Mutating a minibinder against an Acidianus methyltransferase-like protein

The site on methyltransferase-like protein 5 from Acidianus poses a problem of mixed chemistry. Aliphatic and aromatic side chains from helices and strands lie among charged and polar groups, and a binder has to cover the former while accommodating the latter.

Target sequence: MADLGCGTGRFCAAASFLGAYCACIEIDNESITLAKKVFKELGIDADFINADVEYFHSQSKFDTIIENPPFGVKRKGYDLIFLNSALDLSNDVVYSIHKSNEKSEEIIKNIARKKGFSSEVITTNFEIGYYYPWHKNNIHKFLVDIYLFKKIA

Starting binder, a 75-residue minibinder: NKKEELKKKREELKEENKEILSQIESGKISDEEAIKKASSFFAKYRKLSSEEGKPIHIDLEFIILLIIFGDLLIQ

A model of the two together, with the target as the first chain:
């Protein structure tokens, strides 16, 4: 499986407990350096790839992709760039986390449909501050939509 | 009968997920306690999925706990 824009590798670390082998794709080398150190301490084996998700290409596709682009980082449509990359790189499932928005939901589902994926979505009643209760910087709160995209045969 | 037992176990996991999230939200458990609870939960979830004959695809309702677990592990 792969985590696109994995940061310090949080999803890969959790997925390892489920028995998955994970590739962590991240543009920030400092994040990768920290992730490698933590994974060594935890005894977790994973691949770390320093790359820009927008331009990342792989000869082999992944059966599972997880992505959670940072909210409010880079600009307009950056979350959709990550989504398009995830759908292109997956041969089965994509989990994608977005800020809850009715207009965005329609756009996101349509992108997935055009790429041959069905969509399931849940809207959480957790606000971003609750989602990361241990981070003091979570001063803005909003609901998230969690998508499961499954490739249609 | 075995099929019904597995359905009951899955419902128990759904309730456990809600309880763990509630405890984290309230701030009444430490990060270390949260790590232990989430680790135990996903070990049970992995075992149940294997007994059901399912590949490990994460149920959407458990994604929030998985994210929190990953954050706690990295911290």

Nothing here is measured in the lab: the structures and the effect of each mutation are computed predictions. The binder meets the target mainly through its third helix and the loops on either side. Each variant is compared with the parent sequence, meaning the best design up to that point.

I74V leaves the ranking about the same. In the binder's tail loop, Ile74 lies against the target's Thr8, Gly9, Arg10, Ala13 and Phe39, whereas valine touches Arg10 and Val38. A smaller branched hydrocarbon seems adequate, but the parent sequence keeps isoleucine.

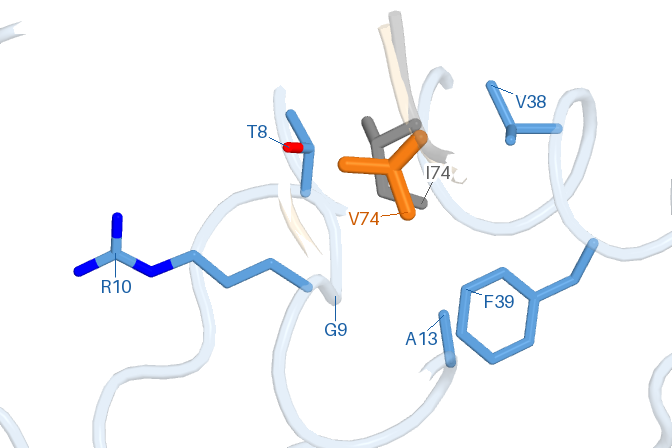
I74V near Arg10, Val38 and Phe39, with the old side chain in gray, the new one in orange and target residues in blue. In every panel, a dashed line is a polar contact in that particular model; the text counts only contacts that most of the models share.

L73F is predicted to bind worse. Leu73, on the third helix, rests on the target's Ala13 and Phe17. Phenylalanine keeps Ala13 but trades Phe17 for Leu42 and Ile44, and the binder's Ile56 loses target Leu18. The ring may be too bulky to sit where leucine does.

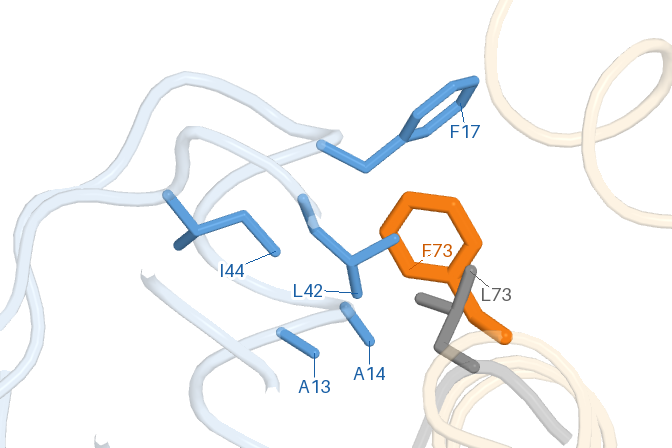
L73F with target Ala13, Phe17, Leu42 and Ile44.

I63M outperforms the parent sequence in silico and is carried forward. Both side chains pack from the third helix onto the target's strand residues Tyr95 and Ile146, and the binder's Tyr45 now also meets target Leu18. With the direct partners unchanged, one possible explanation is that flexible, unbranched methionine settles more easily against the strands.

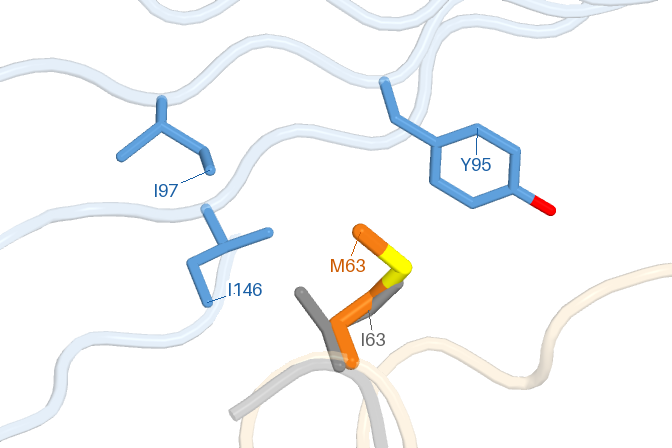
I63M with target Tyr95, Ile97 and Ile146.

With I64K, the modelled interaction gets stronger, and lysine joins the parent sequence. Ile64, the next residue along the helix, touches the target's Thr124 and Ile146. Lysine lies along Thr124 and Phe126 and hydrogen-bonds to Asn125, including its backbone, while the binder's Leu66 gains target Leu18. A hydrocarbon stem with a polar tip seems well suited to this stretch of strand.

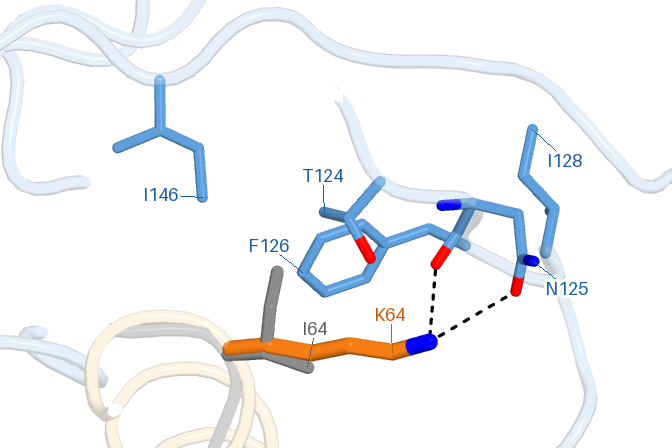
I64K with target Thr124, Asn125, Phe126 and Ile146.

K64F ranks far lower. The ring packs on the target's Phe126 and Tyr131 but gives up Thr124 and the hydrogen bonds to Asn125. The binder's Tyr45 and Leu66 also lose target Leu18, and Leu60 loses target Tyr95. Aromatic packing apparently cannot replace the polar anchor.

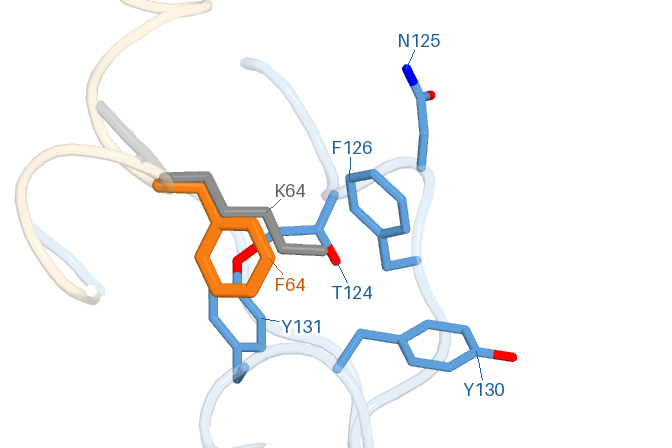
K64F with target Thr124, Asn125, Phe126 and Tyr131.

I68Q makes little difference to the ranking and is not kept. Ile68, on the third helix, only grazes the target's Phe126, and glutamine finds no lasting partner, so there is probably little to lose here.

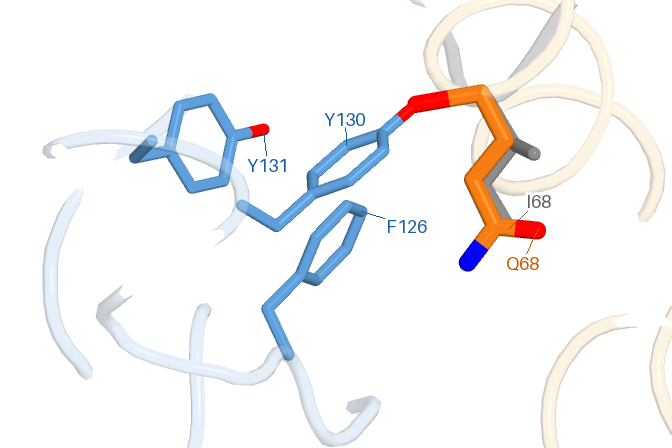
I68Q with target Phe126, Tyr130 and Tyr131.

I74K is predicted to bind much worse. In the current parent sequence, Ile74 touches the target's Arg10, Ala13 and Val38; lysine reaches Thr8 and Arg10 but leaves both nonpolar partners. The binder's Leu60 and Leu66 lose some packing too. Unlike valine, lysine brings a positive charge close to an arginine, which may compound the loss of hydrophobic contact.

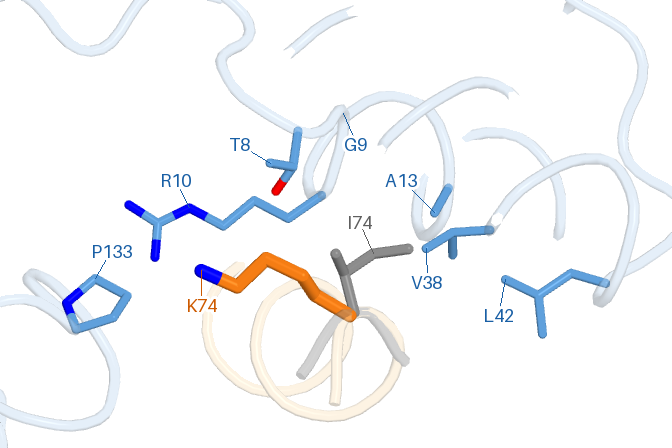
I74K with target Thr8, Arg10, Ala13 and Val38.

D71Q ranks higher and becomes the parent sequence, alongside I63M and I64K. Asp71, near the end of the third helix, forms a salt bridge with the target's Arg10. Glutamine gives that up and packs on Tyr130 and Tyr131. An exposed salt bridge competes with water and is often worth little, so a longer, neutral side chain against the rings may be the better trade.

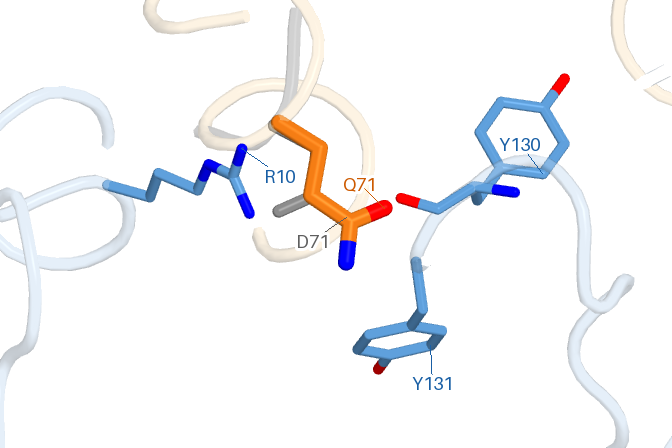
D71Q with target Arg10, Tyr130 and Tyr131.

F69Y underperforms in silico. Either ring on the third helix covers the target's Ala14 and Phe17. Elsewhere, the binder's Arg46 and Lys64 gain hydrogen bonds, while Ile58 loses target Phe11 and Leu60 loses target Tyr95. The added hydroxyl may be unwelcome beside this nonpolar patch, though the local contacts do not show why.

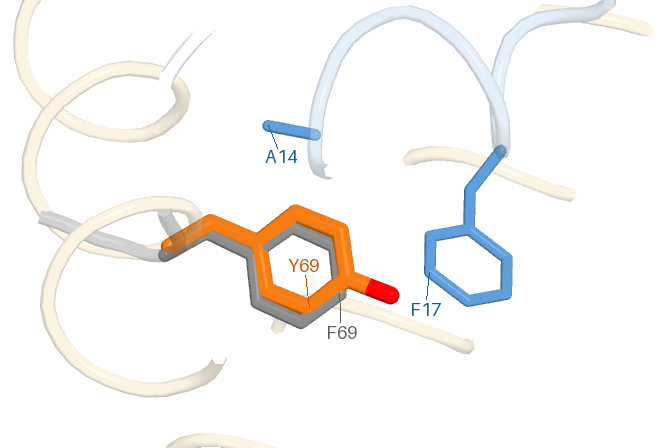
F69Y with target Ala14 and Phe17.

R46G ranks about level with the parent sequence and is not adopted. Arg46, on the second helix, leans on the target's Leu18, which glycine hardly reaches. The binder's Ile58, Met63 and Leu66 lose target Phe11, while Phe42 gains target Phe17 and His57 gains target Asp92 and Val93. These shifts may offset one another.

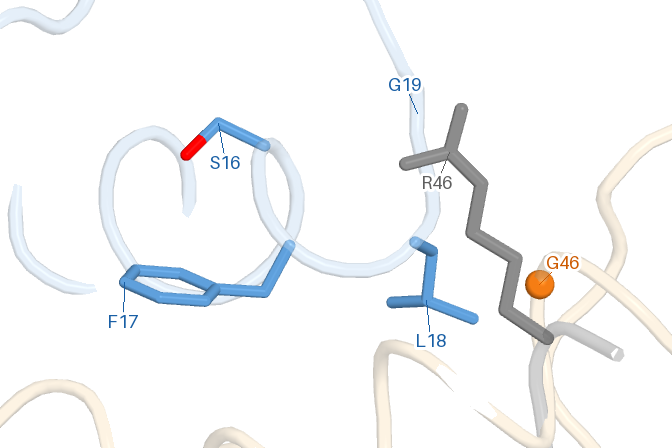
R46G with target Phe17, Leu18 and Gly19.

The modelled interaction gets weaker with R46V, although valine still touches the target's Leu18. The binder's Tyr45, Ile56 and Ile58 lose target Leu18, Gly19 and Phe11, respectively, while His57 makes the same gains as with glycine. Since glycine is tolerated, a branched side chain disturbing its neighbours is a likelier cause than the missing charge.

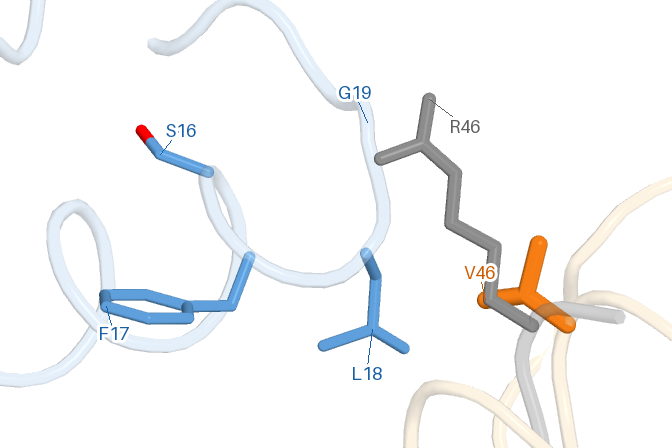
R46V with target Phe17, Leu18 and Gly19.

I24V has no clear effect in silico, so Ile24 stays. On the first helix, both side chains merely brush the target's Tyr130, and a methyl group at the rim is unlikely to matter much.

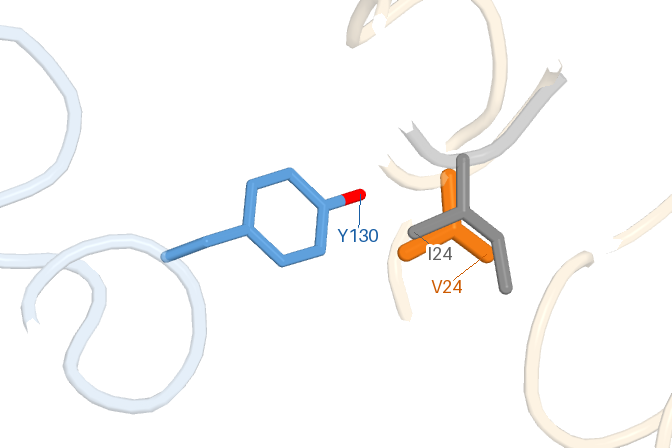
I24V with target Tyr130.

E25M leaves the predicted binding essentially unchanged. Glu25, also on the first helix, is only loosely in touch with the target's Asn125, Glu127 and Tyr130. Methionine packs on Tyr130, and the binder's Ile68 and Gln71 gain contacts, including a hydrogen bond from Gln71 to target Arg10. These additions bring no evident benefit, and glutamate is retained.

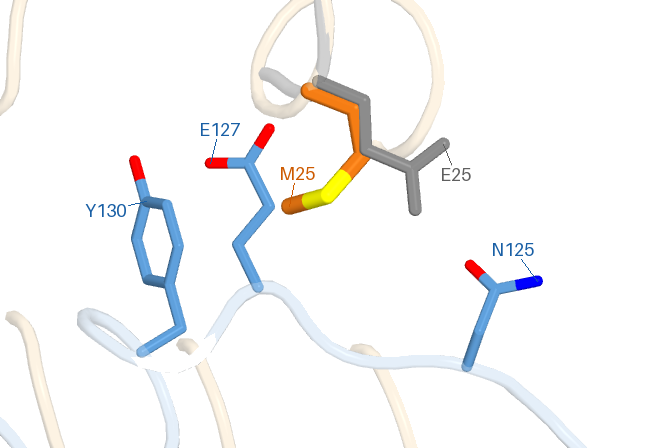
E25M with target Asn125, Glu127 and Tyr130.

I67M also ranks about the same and is not kept. Ile67, midway along the third helix, meets the target's Ile97 and Phe126. Methionine keeps both and adds Phe11, but the binder's Leu60 loses target Tyr95 and Lys64 loses target Phe126. Either aliphatic shape seems to serve.

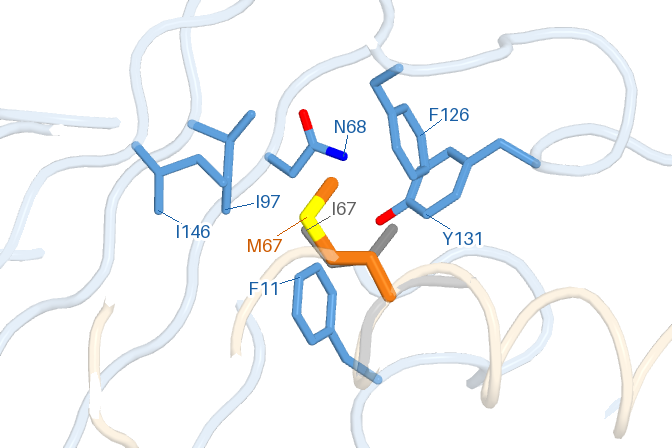
I67M with target Phe11, Ile97 and Phe126.

L73F, now made in the parent sequence that carries I63M, I64K and D71Q, ranks far lower. Leucine covers the target's Ala13, Ala14 and Phe17, whereas phenylalanine keeps only Ala13 and adds Leu42. The binder's Tyr45, Ile56 and Ile58 also lose packing. The ring leaves Phe17 in both backgrounds, which supports a mismatch of shape.

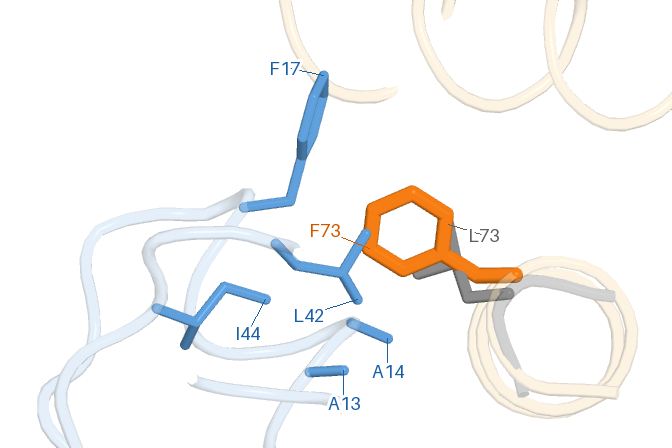
L73F with target Ala13, Ala14, Phe17 and Leu42.

R46P is predicted to bind worse. Proline loses arginine's contact with the target's Leu18 and has no stable partner of its own. The binder's Ile58 loses target Phe11, but that also happens with glycine, so the contacts do not explain the difference. Proline may distort the second helix, since it lacks a backbone hydrogen-bond donor.

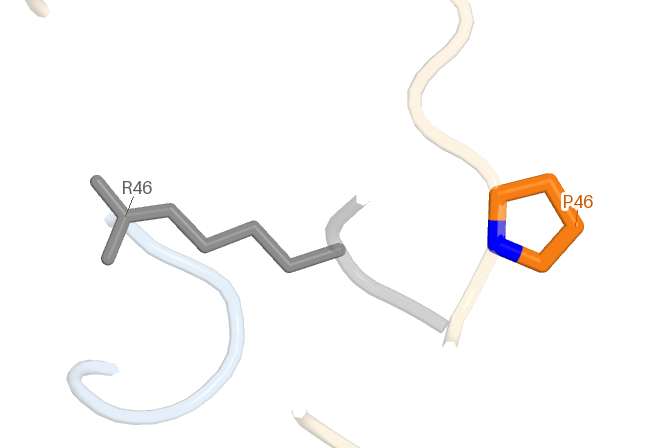
R46P with the old binder laid onto the new pose and no target residue close enough to be drawn.

G70Q makes the modelled interaction much weaker. Gly70, on the third helix, is in light contact with the target's Arg10 and Ala14. Glutamine presses on Arg10 and Phe11, while the binder's Tyr45, Ile56 and Ile58 lose target Leu18, Gly19 and Phe11, respectively. Glycine probably allows a close approach that a long side chain obstructs.

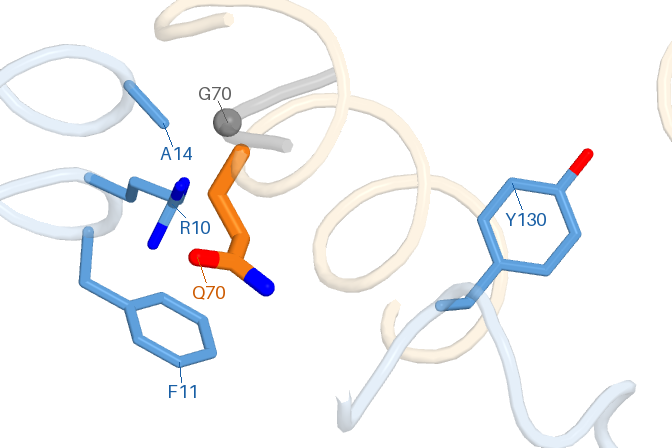
G70Q with target Arg10, Phe11 and Ala14.

I74S underperforms the parent sequence in silico. Here Ile74 sits among the target's Thr8, Arg10, Ala13, Val38 and Phe39, with a backbone hydrogen bond to Arg10. Serine retains only the packing on Arg10, and the binder's Ile58 and Met63 lose target Phe11. Together with the valine and lysine variants, this suggests that the position needs a nonpolar side chain.

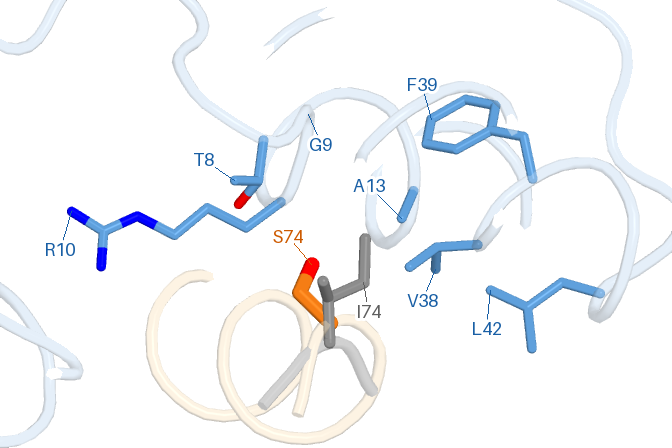
I74S with target Arg10, Ala13, Val38 and Phe39.

The best design carries I63M, I64K and D71Q. It ranks far higher than the starting binder, and its interface is predicted with confidence.

Final sequence: NKKEELKKKREELKEENKEILSQIESGKISDEEAIKKASSFFAKYRKLSSEEGKPIHIDLEFMKLLIIFGQLLIQ

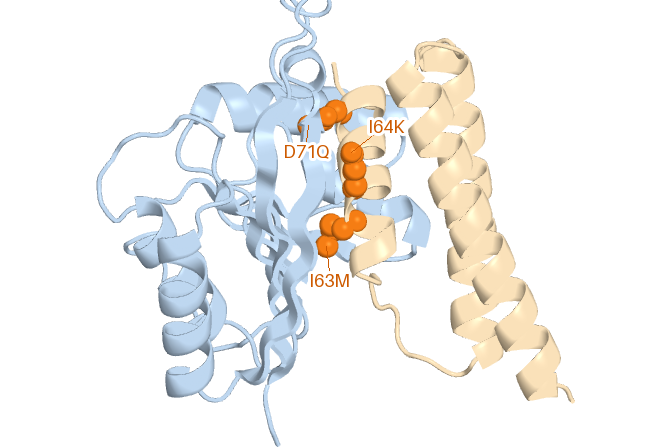
The whole final complex, with the target in pale blue, the binder in pale orange and the side chains that differ from the start as orange spheres.

For this target, the predictions favor a hydrophobic helix with long polar side chains along one edge. Against the target's strands, they favor methionine at binder position 63 and accept isoleucine or methionine at 67. Against its helices, they favor phenylalanine at 69, glycine at 70, leucine at 73 and isoleucine or valine at 74. On the polar edge, Lys64 hydrogen-bonds to target Asn125, and Gln71 lies on target Tyr130 and Tyr131. The binder's Ile58, Leu60 and Leu66 add packing, and Phe42, Tyr45 and Ile56 surround target Leu18, although none of these is tested by mutation.

The predictions disfavor phenylalanine at binder positions 64 and 73, tyrosine at 69, glutamine at 70, lysine or serine at 74, and valine or proline at 46. The substitutions tried at the peripheral positions 24, 25 and 68 make little predicted difference.